Substitutions in a nanobody modelled against a HEPN domain-containing protein

The target is a HEPN domain-containing protein: MSVTSNQILDTARLCLSENIESGFRSAISRAYYSMLHESISSLTAIPHFTHEHHKNTVGYMSTPSECKSEPYPTNTLKSLAFVLRQWRDARNEADYDLTNVTVSKEMGQDAIEAAELYFERWEQLKSARAS

The starting nanobody, numbered sequentially along its chain, is: QVQLVESGGGLVQAGGSLKVSCAASGRTSDINSMAWFRQAPGKEREFVSGIDHRGSTYYADSVKGRFTISRDNTKNTVSLQMDSLKPEDTAVYYCAAGYVTKRLLRNPKYWEYWGQGTQVTVSS

Predicted complex (target, then binder):
Amino acid sequence: MSVTSNQILDTARLCLSENIESGFRSAISRAYYSMLHESISSLTAIPHFTHEHHKNTVGYMSTPSECKSEPYPTNTLKSLAFVLRQWRDARNEADYDLTNVTVSKEMGQDAIEAAELYFERWEQLKSARAS
Amino acid sequence: QVQLVESGGGLVQAGGSLKVSCAASGRTSDINSMAWFRQAPGKEREFVSGIDHRGSTYYADSVKGRFTISRDNTKNTVSLQMDSLKPEDTAVYYCAAGYVTKRLLRNPKYWEYWGQGTQVTVSS
């Protein structure tokens, strides 16, 4: 593996430290992708998607009939999908709305902290399945 | 799924006290934080108080020193003791629960579970 989800989050922190709005936007984007890839790497039965990874991953985790073969409680996966969806929408704004949205350093820090908690939640979930 | 049920709302005169409570049931392992929000007619839902996964408490400036949040983890219950009530505290009070960081507690967007609300009315 060339890059881990944690290394993507490290890049988000570097982007935030640039102290310019384009850096804050990039921090949100990298924090979101760190959460997305942590989810994909932690799931055991997720289909390989050729496109639309954002939509398909959230859809999979939020739909019990699709993710019921996972070794994790379906309601917990749905709760994680709720978080992932919120930050996907924030990333869409940060990446694509260059004229009507201003992104602050605080908003970038919020994304990084959300990703840190998301990683902790996944770690707890993966540890519980080992028993 | 987590379900939240508020209780304890009512009518009280200014300067009085009231305690609202919220009981969480269901898959409570999916939550680590709880909060109170309120919404007055014609206004946006606003943060009142919260308690994070470490037990640290947070308050809106308008209620600091008058309101006290507490949590009973053995009963999955959060309570808000409201003292020195003012007419501007009149609102529907909503319990929220989720997996939320301390920086995001104040933003209603990041809370997954909500109660139906309990009315608090403070008369002059």

All structures and binding outcomes described here are computed predictions, not measurements.

The first mutant combines N32→S in CDR1 with Y110→H in CDR3. Our calculations indicate that the pair disfavors complex formation. In the starting design, Y110 rests against target Q86 and W87, while N32 only grazes target L117. The mutant cannot be placed reliably, so contacts do not explain the loss. The starting design remains the template, meaning the best design so far and the parent of the next mutant.

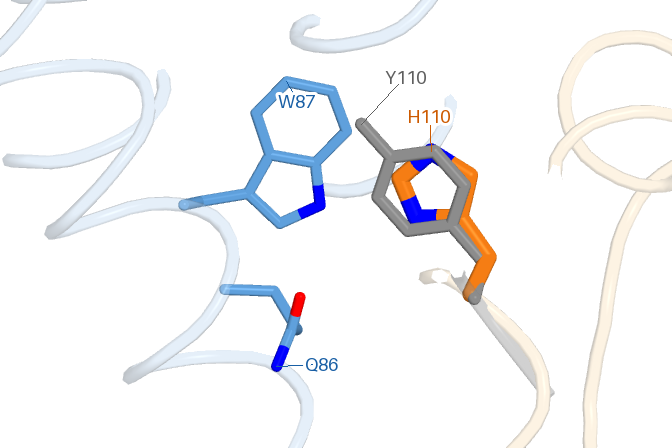
Y110→H beside target Q86 and W87, with the old side chain in gray, the new one in orange and target residues in blue. In every panel, a dashed line is a polar contact in that particular model; the text goes by what most predictions agree on, which may be fewer bonds.

N32→D with Y99→H likely makes the nanobody a much looser binder than the template. Y99 in CDR3 lies against target L117 and R121 and hydrogen-bonds to target Q124. The smaller, more polar histidine may reproduce these contacts poorly, but the mutant's placement is uncertain and D32 could also contribute. Neither substitution is kept.

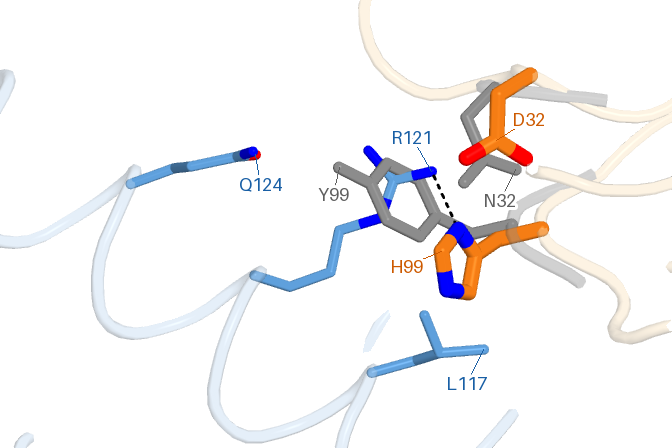
Y99→H and N32→D near target L117, R121 and Q124.

Y99→G with T101→I gives much poorer predicted binding. In the template, both CDR3 residues touch target L117, and T101 also meets target E113. Glycine removes the ring and may loosen the loop, while isoleucine trades a hydroxyl for bulk. No dependable complex emerges to distinguish these effects, and the template stands.

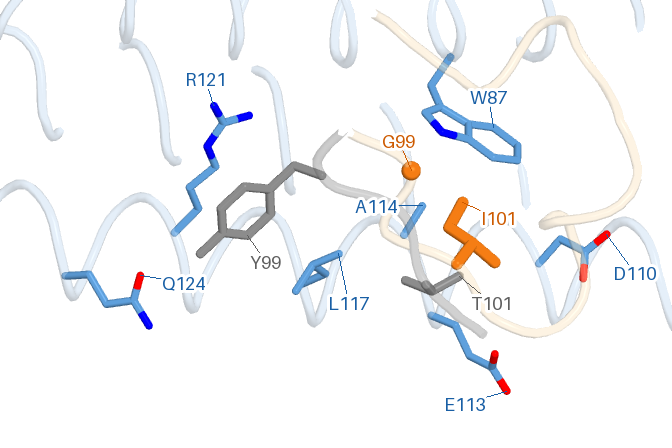
T101→I and Y99→G, overlaid on the template's pose, with target W87, D110, E113, A114, L117, R121 and Q124.

For T101→P with Y110→T, our calculations indicate more favorable complex formation. P101 retains contact with target E113 and L117 and adds target A114, while the backbones of binder K102 and R103 gain hydrogen bonds to target E113. T110 only skims target F82 and Q86, and binder K109 loses its packing against Q86. A better-seated loop may outweigh these losses, although neither substitution is tested alone. This mutant becomes the template.

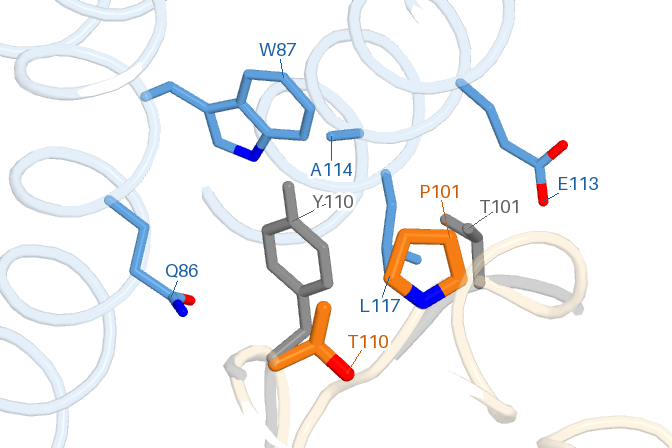
T101→P and Y110→T with target Q86, W87, E113, A114 and L117.

Together, N32→R, E112→H and Y113→L likely make a far looser binder. Binder N32 and Y113 are marginal contacts, whereas E112 hydrogen-bonds to target S79 and lies against S79 and F82 on that helix. Losing its carboxylate, a good acceptor for the serine hydroxyl, is a plausible cause, but the mutant has no trustworthy modelled position. The template is retained.

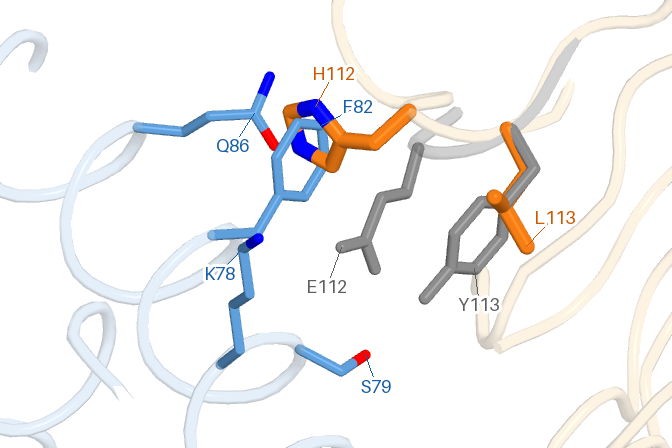
E112→H and Y113→L, overlaid on the template's pose, with target K78, S79, F82 and Q86.

The net result of Y99→L, P101→T and R103→T is improved predicted binding. Residue 99 moves from target L117, R121 and Q124 to target S79 and V83, where the valine offers leucine a nonpolar partner. R103's salt bridges to target D110 and E113 disappear, but T103 fits against target E106, M107 and D110, hydrogen-bonding to the last through both side chain and backbone. The restored T101 also bonds to that aspartate, suggesting that short hydroxyl donors suit it. In CDR2, H53 and R54 gain a hydrogen bond and a salt bridge, respectively, to target E113. All three substitutions are carried forward.

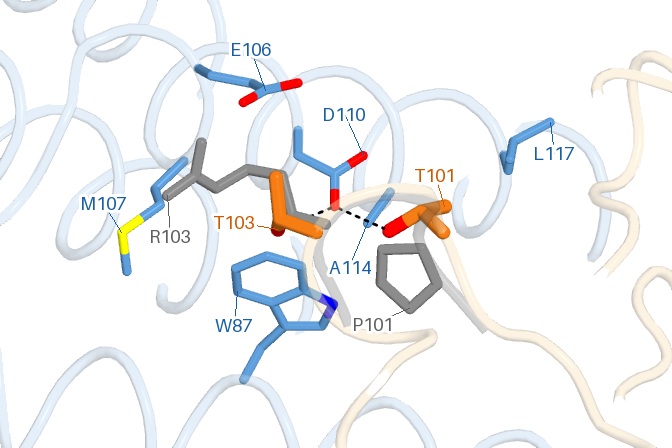
R103→T and P101→T, with the old binder overlaid on the new pose, near target W87, E106, M107, D110, A114 and L117.

Our calculations indicate that R27→H with L99→S strongly disfavors complex formation. Residue 27 in CDR1 exchanges contact with target P73 for a hydrogen bond to target T76, against which binder D30 no longer packs. S99 only brushes target V83 and R121, suggesting that serine is too small and polar to replace leucine. The template is unchanged.

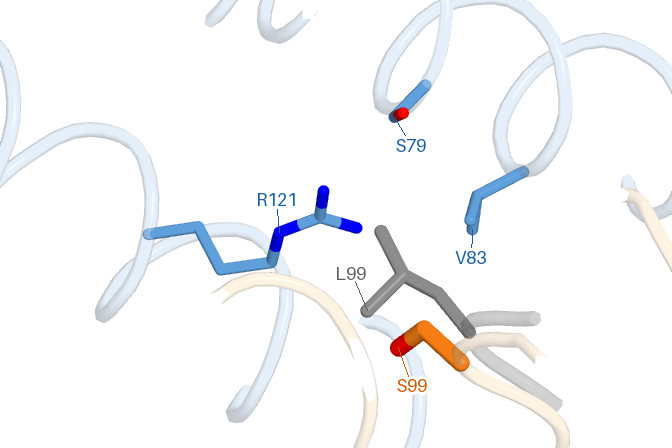
L99→S with target S79, V83 and R121.

T101→D with E112→D likely loosens binding greatly. T101 hydrogen-bonds to target D110, so aspartate here would bring like charges together. At binder position 112, the shorter acid may fail to reach target S79 and F82. Both explanations are inferred from the template, since the mutant's orientation is unresolved. The pair is discarded.

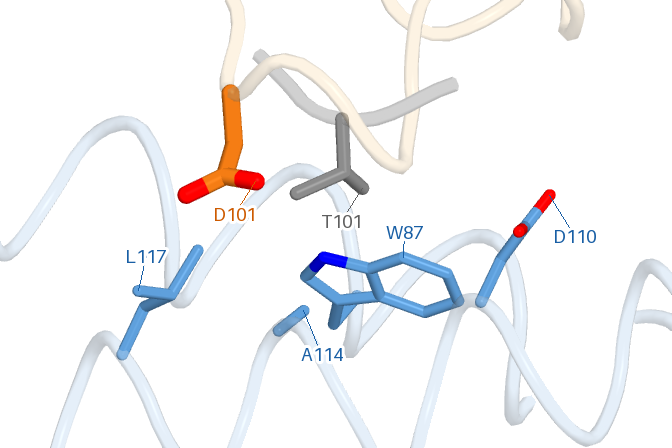
T101→D with target W87, D110, A114 and L117.

For D30→K with N32→I, the prediction is much poorer binding. D30 in CDR1 hydrogen-bonds to target T76 and forms a salt bridge with target R121, while N32 scarcely reaches target L117. Lysine would plausibly turn that salt bridge into repulsion, though no reliable mutant structure confirms this. The template stays.

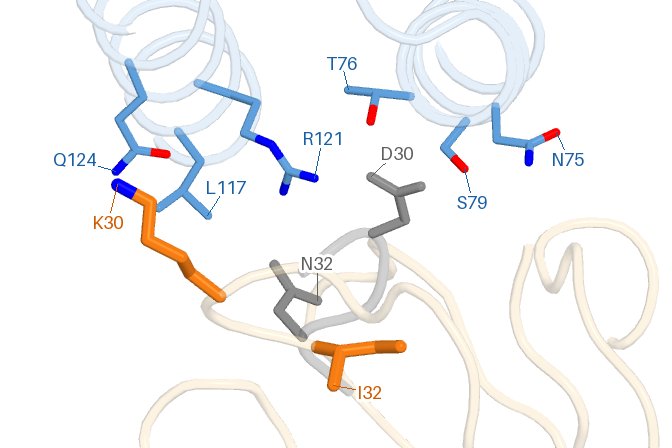
D30→K and N32→I, overlaid on the template's pose, with target N75, T76, S79, L117, R121 and Q124.

D30→P, T110→P and Y113→L together are calculated to disfavor complex formation. P30 and L113 make no persistent contact, removing their predecessors' polar links to target T76, R121 and S79, and P110 only grazes target F82 and Q86. The nanobody shifts: CDR2 loses its bonds to target E113, R54 pairs with target E120, and L99 reaches target L117 and R121. These gains apparently do not compensate, and the mutant is set aside.

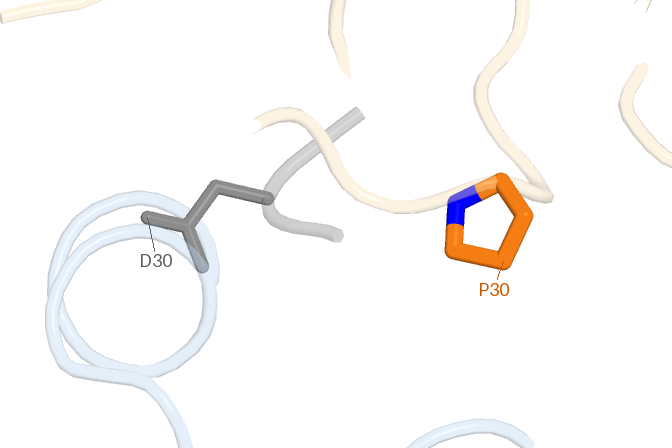
D30→P, with the old binder overlaid on the new pose and no target residue near enough to be drawn.

R27→W with M34→Y likely makes a tighter binder. Where arginine meets only target P73, tryptophan covers P73 and N75 and hydrogen-bonds to target T76, as suits a broad ring bearing an NH donor. Binder L104 gains contact with target Q86, while binder D30 and Y113 lose interactions with target S79. Y34, like the methionine before it, makes no lasting target contact but could act indirectly. Both substitutions enter the template.

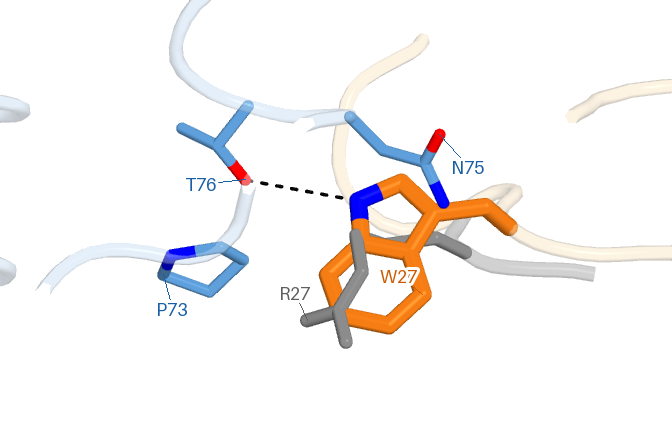
R27→W with target P73, N75 and T76.

The outcome for V100→S with Y113→E is poorer predicted binding. The original CDR3 residues lightly touch target Q86 and S79, respectively, and neither replacement holds a contact. Binder W27 also loses its hydrogen bond to target T76, and binder L104 and T110 lose interactions with target Q86. These peripheral positions may therefore help position the loops. Neither change is kept.

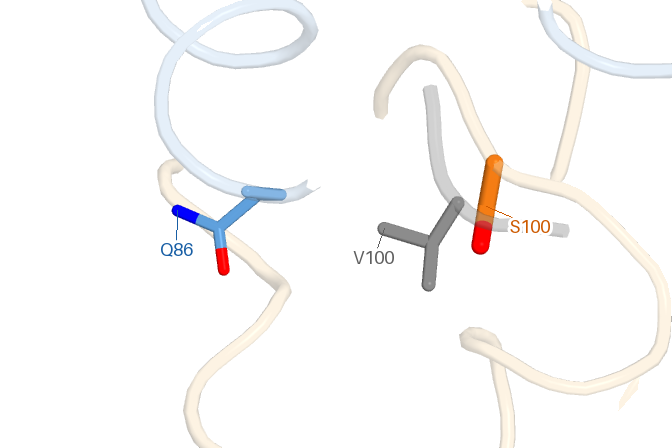
V100→S beside target Q86.

Our calculations indicate that R54→G with L99→R strongly disfavors the complex. Glycine cannot maintain R54's salt bridge to target E113, and arginine introduces a long, charged side chain where L99 sits against target S79 and V83. Either could be responsible, and the mutant's binding mode is undetermined. The template stands.

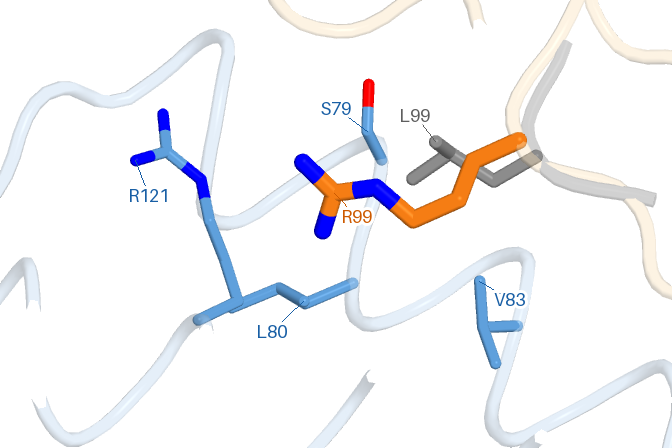
L99→R, overlaid on the template's pose, with target S79, L80, V83 and R121.

T101→K with W111→I likely yields a much looser binder. Although lysine complements the charge of target D110, it may not fit where T101 nestles against target A114. Binder W111 only skims target F82 but might support the base of CDR3. The mutant cannot be positioned with confidence, so the cause stays open, and both substitutions are dropped.

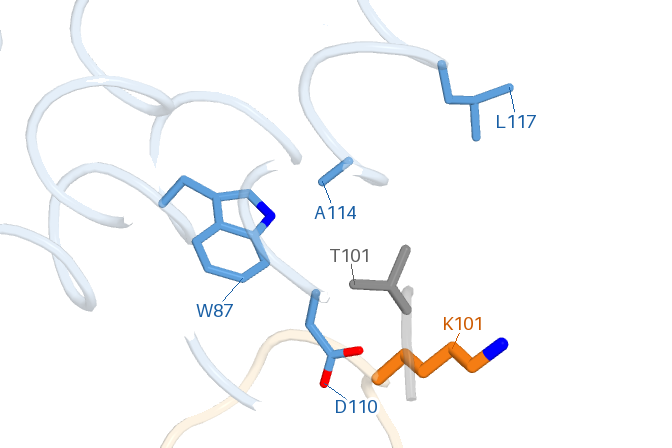
T101→K with target W87, D110, A114 and L117.

On balance, W27→R with T110→Y leaves predicted binding about the same. R27 keeps contact with target P73 but gives up target N75 and T76. Y110 preserves the interactions with target Q86 and adds packing and a hydrogen bond at target D89, while binder D30 and Y113 regain their interactions with target S79. The gains and losses may cancel. The template keeps W27 and T110.

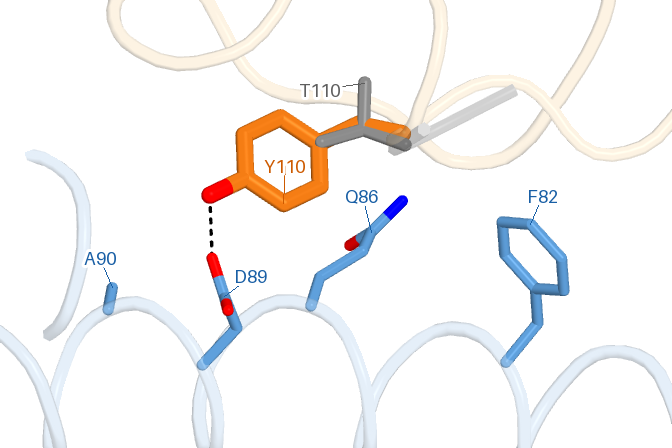
T110→Y with target F82, Q86, D89 and A90.

Our calculations indicate that L105→M with T110→S favors complex formation. Residue 105 has no persistent target contact in either form, and S110 merely brushes target F82 and Q86. A backbone hydrogen bond to Q86 now comes from binder K109 instead of T110, and binder L104 loses its contact there. These contacts do not readily explain the gain. Both substitutions are kept.

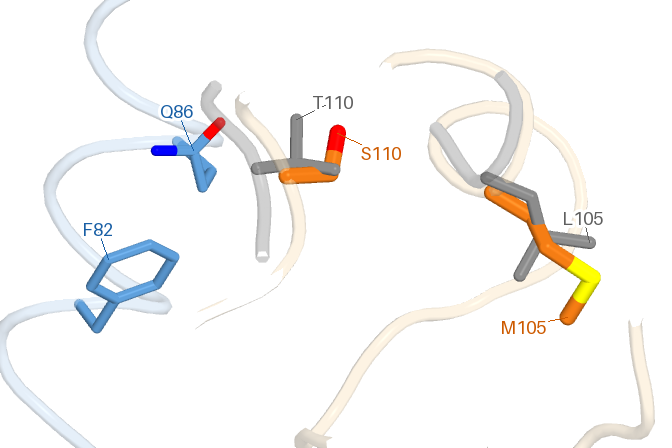
T110→S and L105→M with target F82 and Q86.

This last mutant is the best design overall and is predicted to bind far better than the start. It carries R27→W, M34→Y, Y99→L, R103→T, L105→M and Y110→S: QVQLVESGGGLVQAGGSLKVSCAASGWTSDINSYAWFRQAPGKEREFVSGIDHRGSTYYADSVKGRFTISRDNTKNTVSLQMDSLKPEDTAVYYCAAGLVTKTLMRNPKSWEYWGQGTQVTVSS

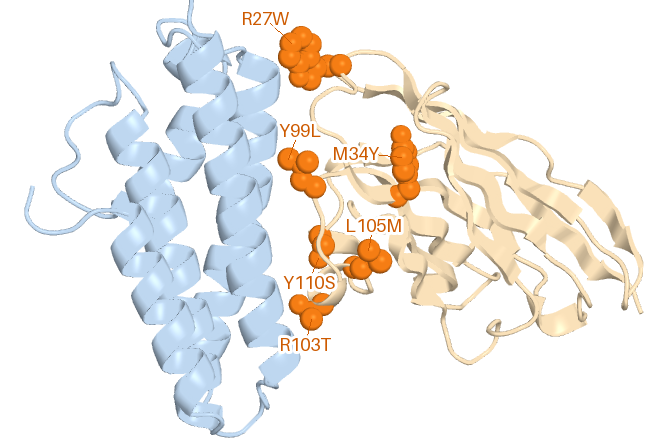
The final complex, with the target in pale blue, the binder in pale orange and side chains that differ from the start as orange spheres.

On this largely helical surface, the predictions favor compact side chains early in CDR3: a hydrophobic leucine at 99 against target V83, and hydroxyl-bearing threonines at 101 and 103 around target D110. They favor complementary charges nearby, with binder D30, R54 and K102 facing target R121, E113 and E106, respectively. Binder H53 and E112 supply hydrogen bonds to target E113 and S79, and binder L104 provides nonpolar contact with target W87. Tryptophan at binder position 27 suits the patch from target P73 to T76, although arginine does about as well when paired with Y110, and binder position 110 accommodates both small and aromatic hydroxyl-bearing residues.

The predictions disfavor mutants that place glycine, serine, histidine or arginine at binder position 99, put either charge at 101, or replace binder D30, R54 or E112. Mutants altering the lightly contacting binder residues N32, V100, W111 or Y113 also fare worse. Because every mutant combines substitutions, these preferences for individual positions remain inferences.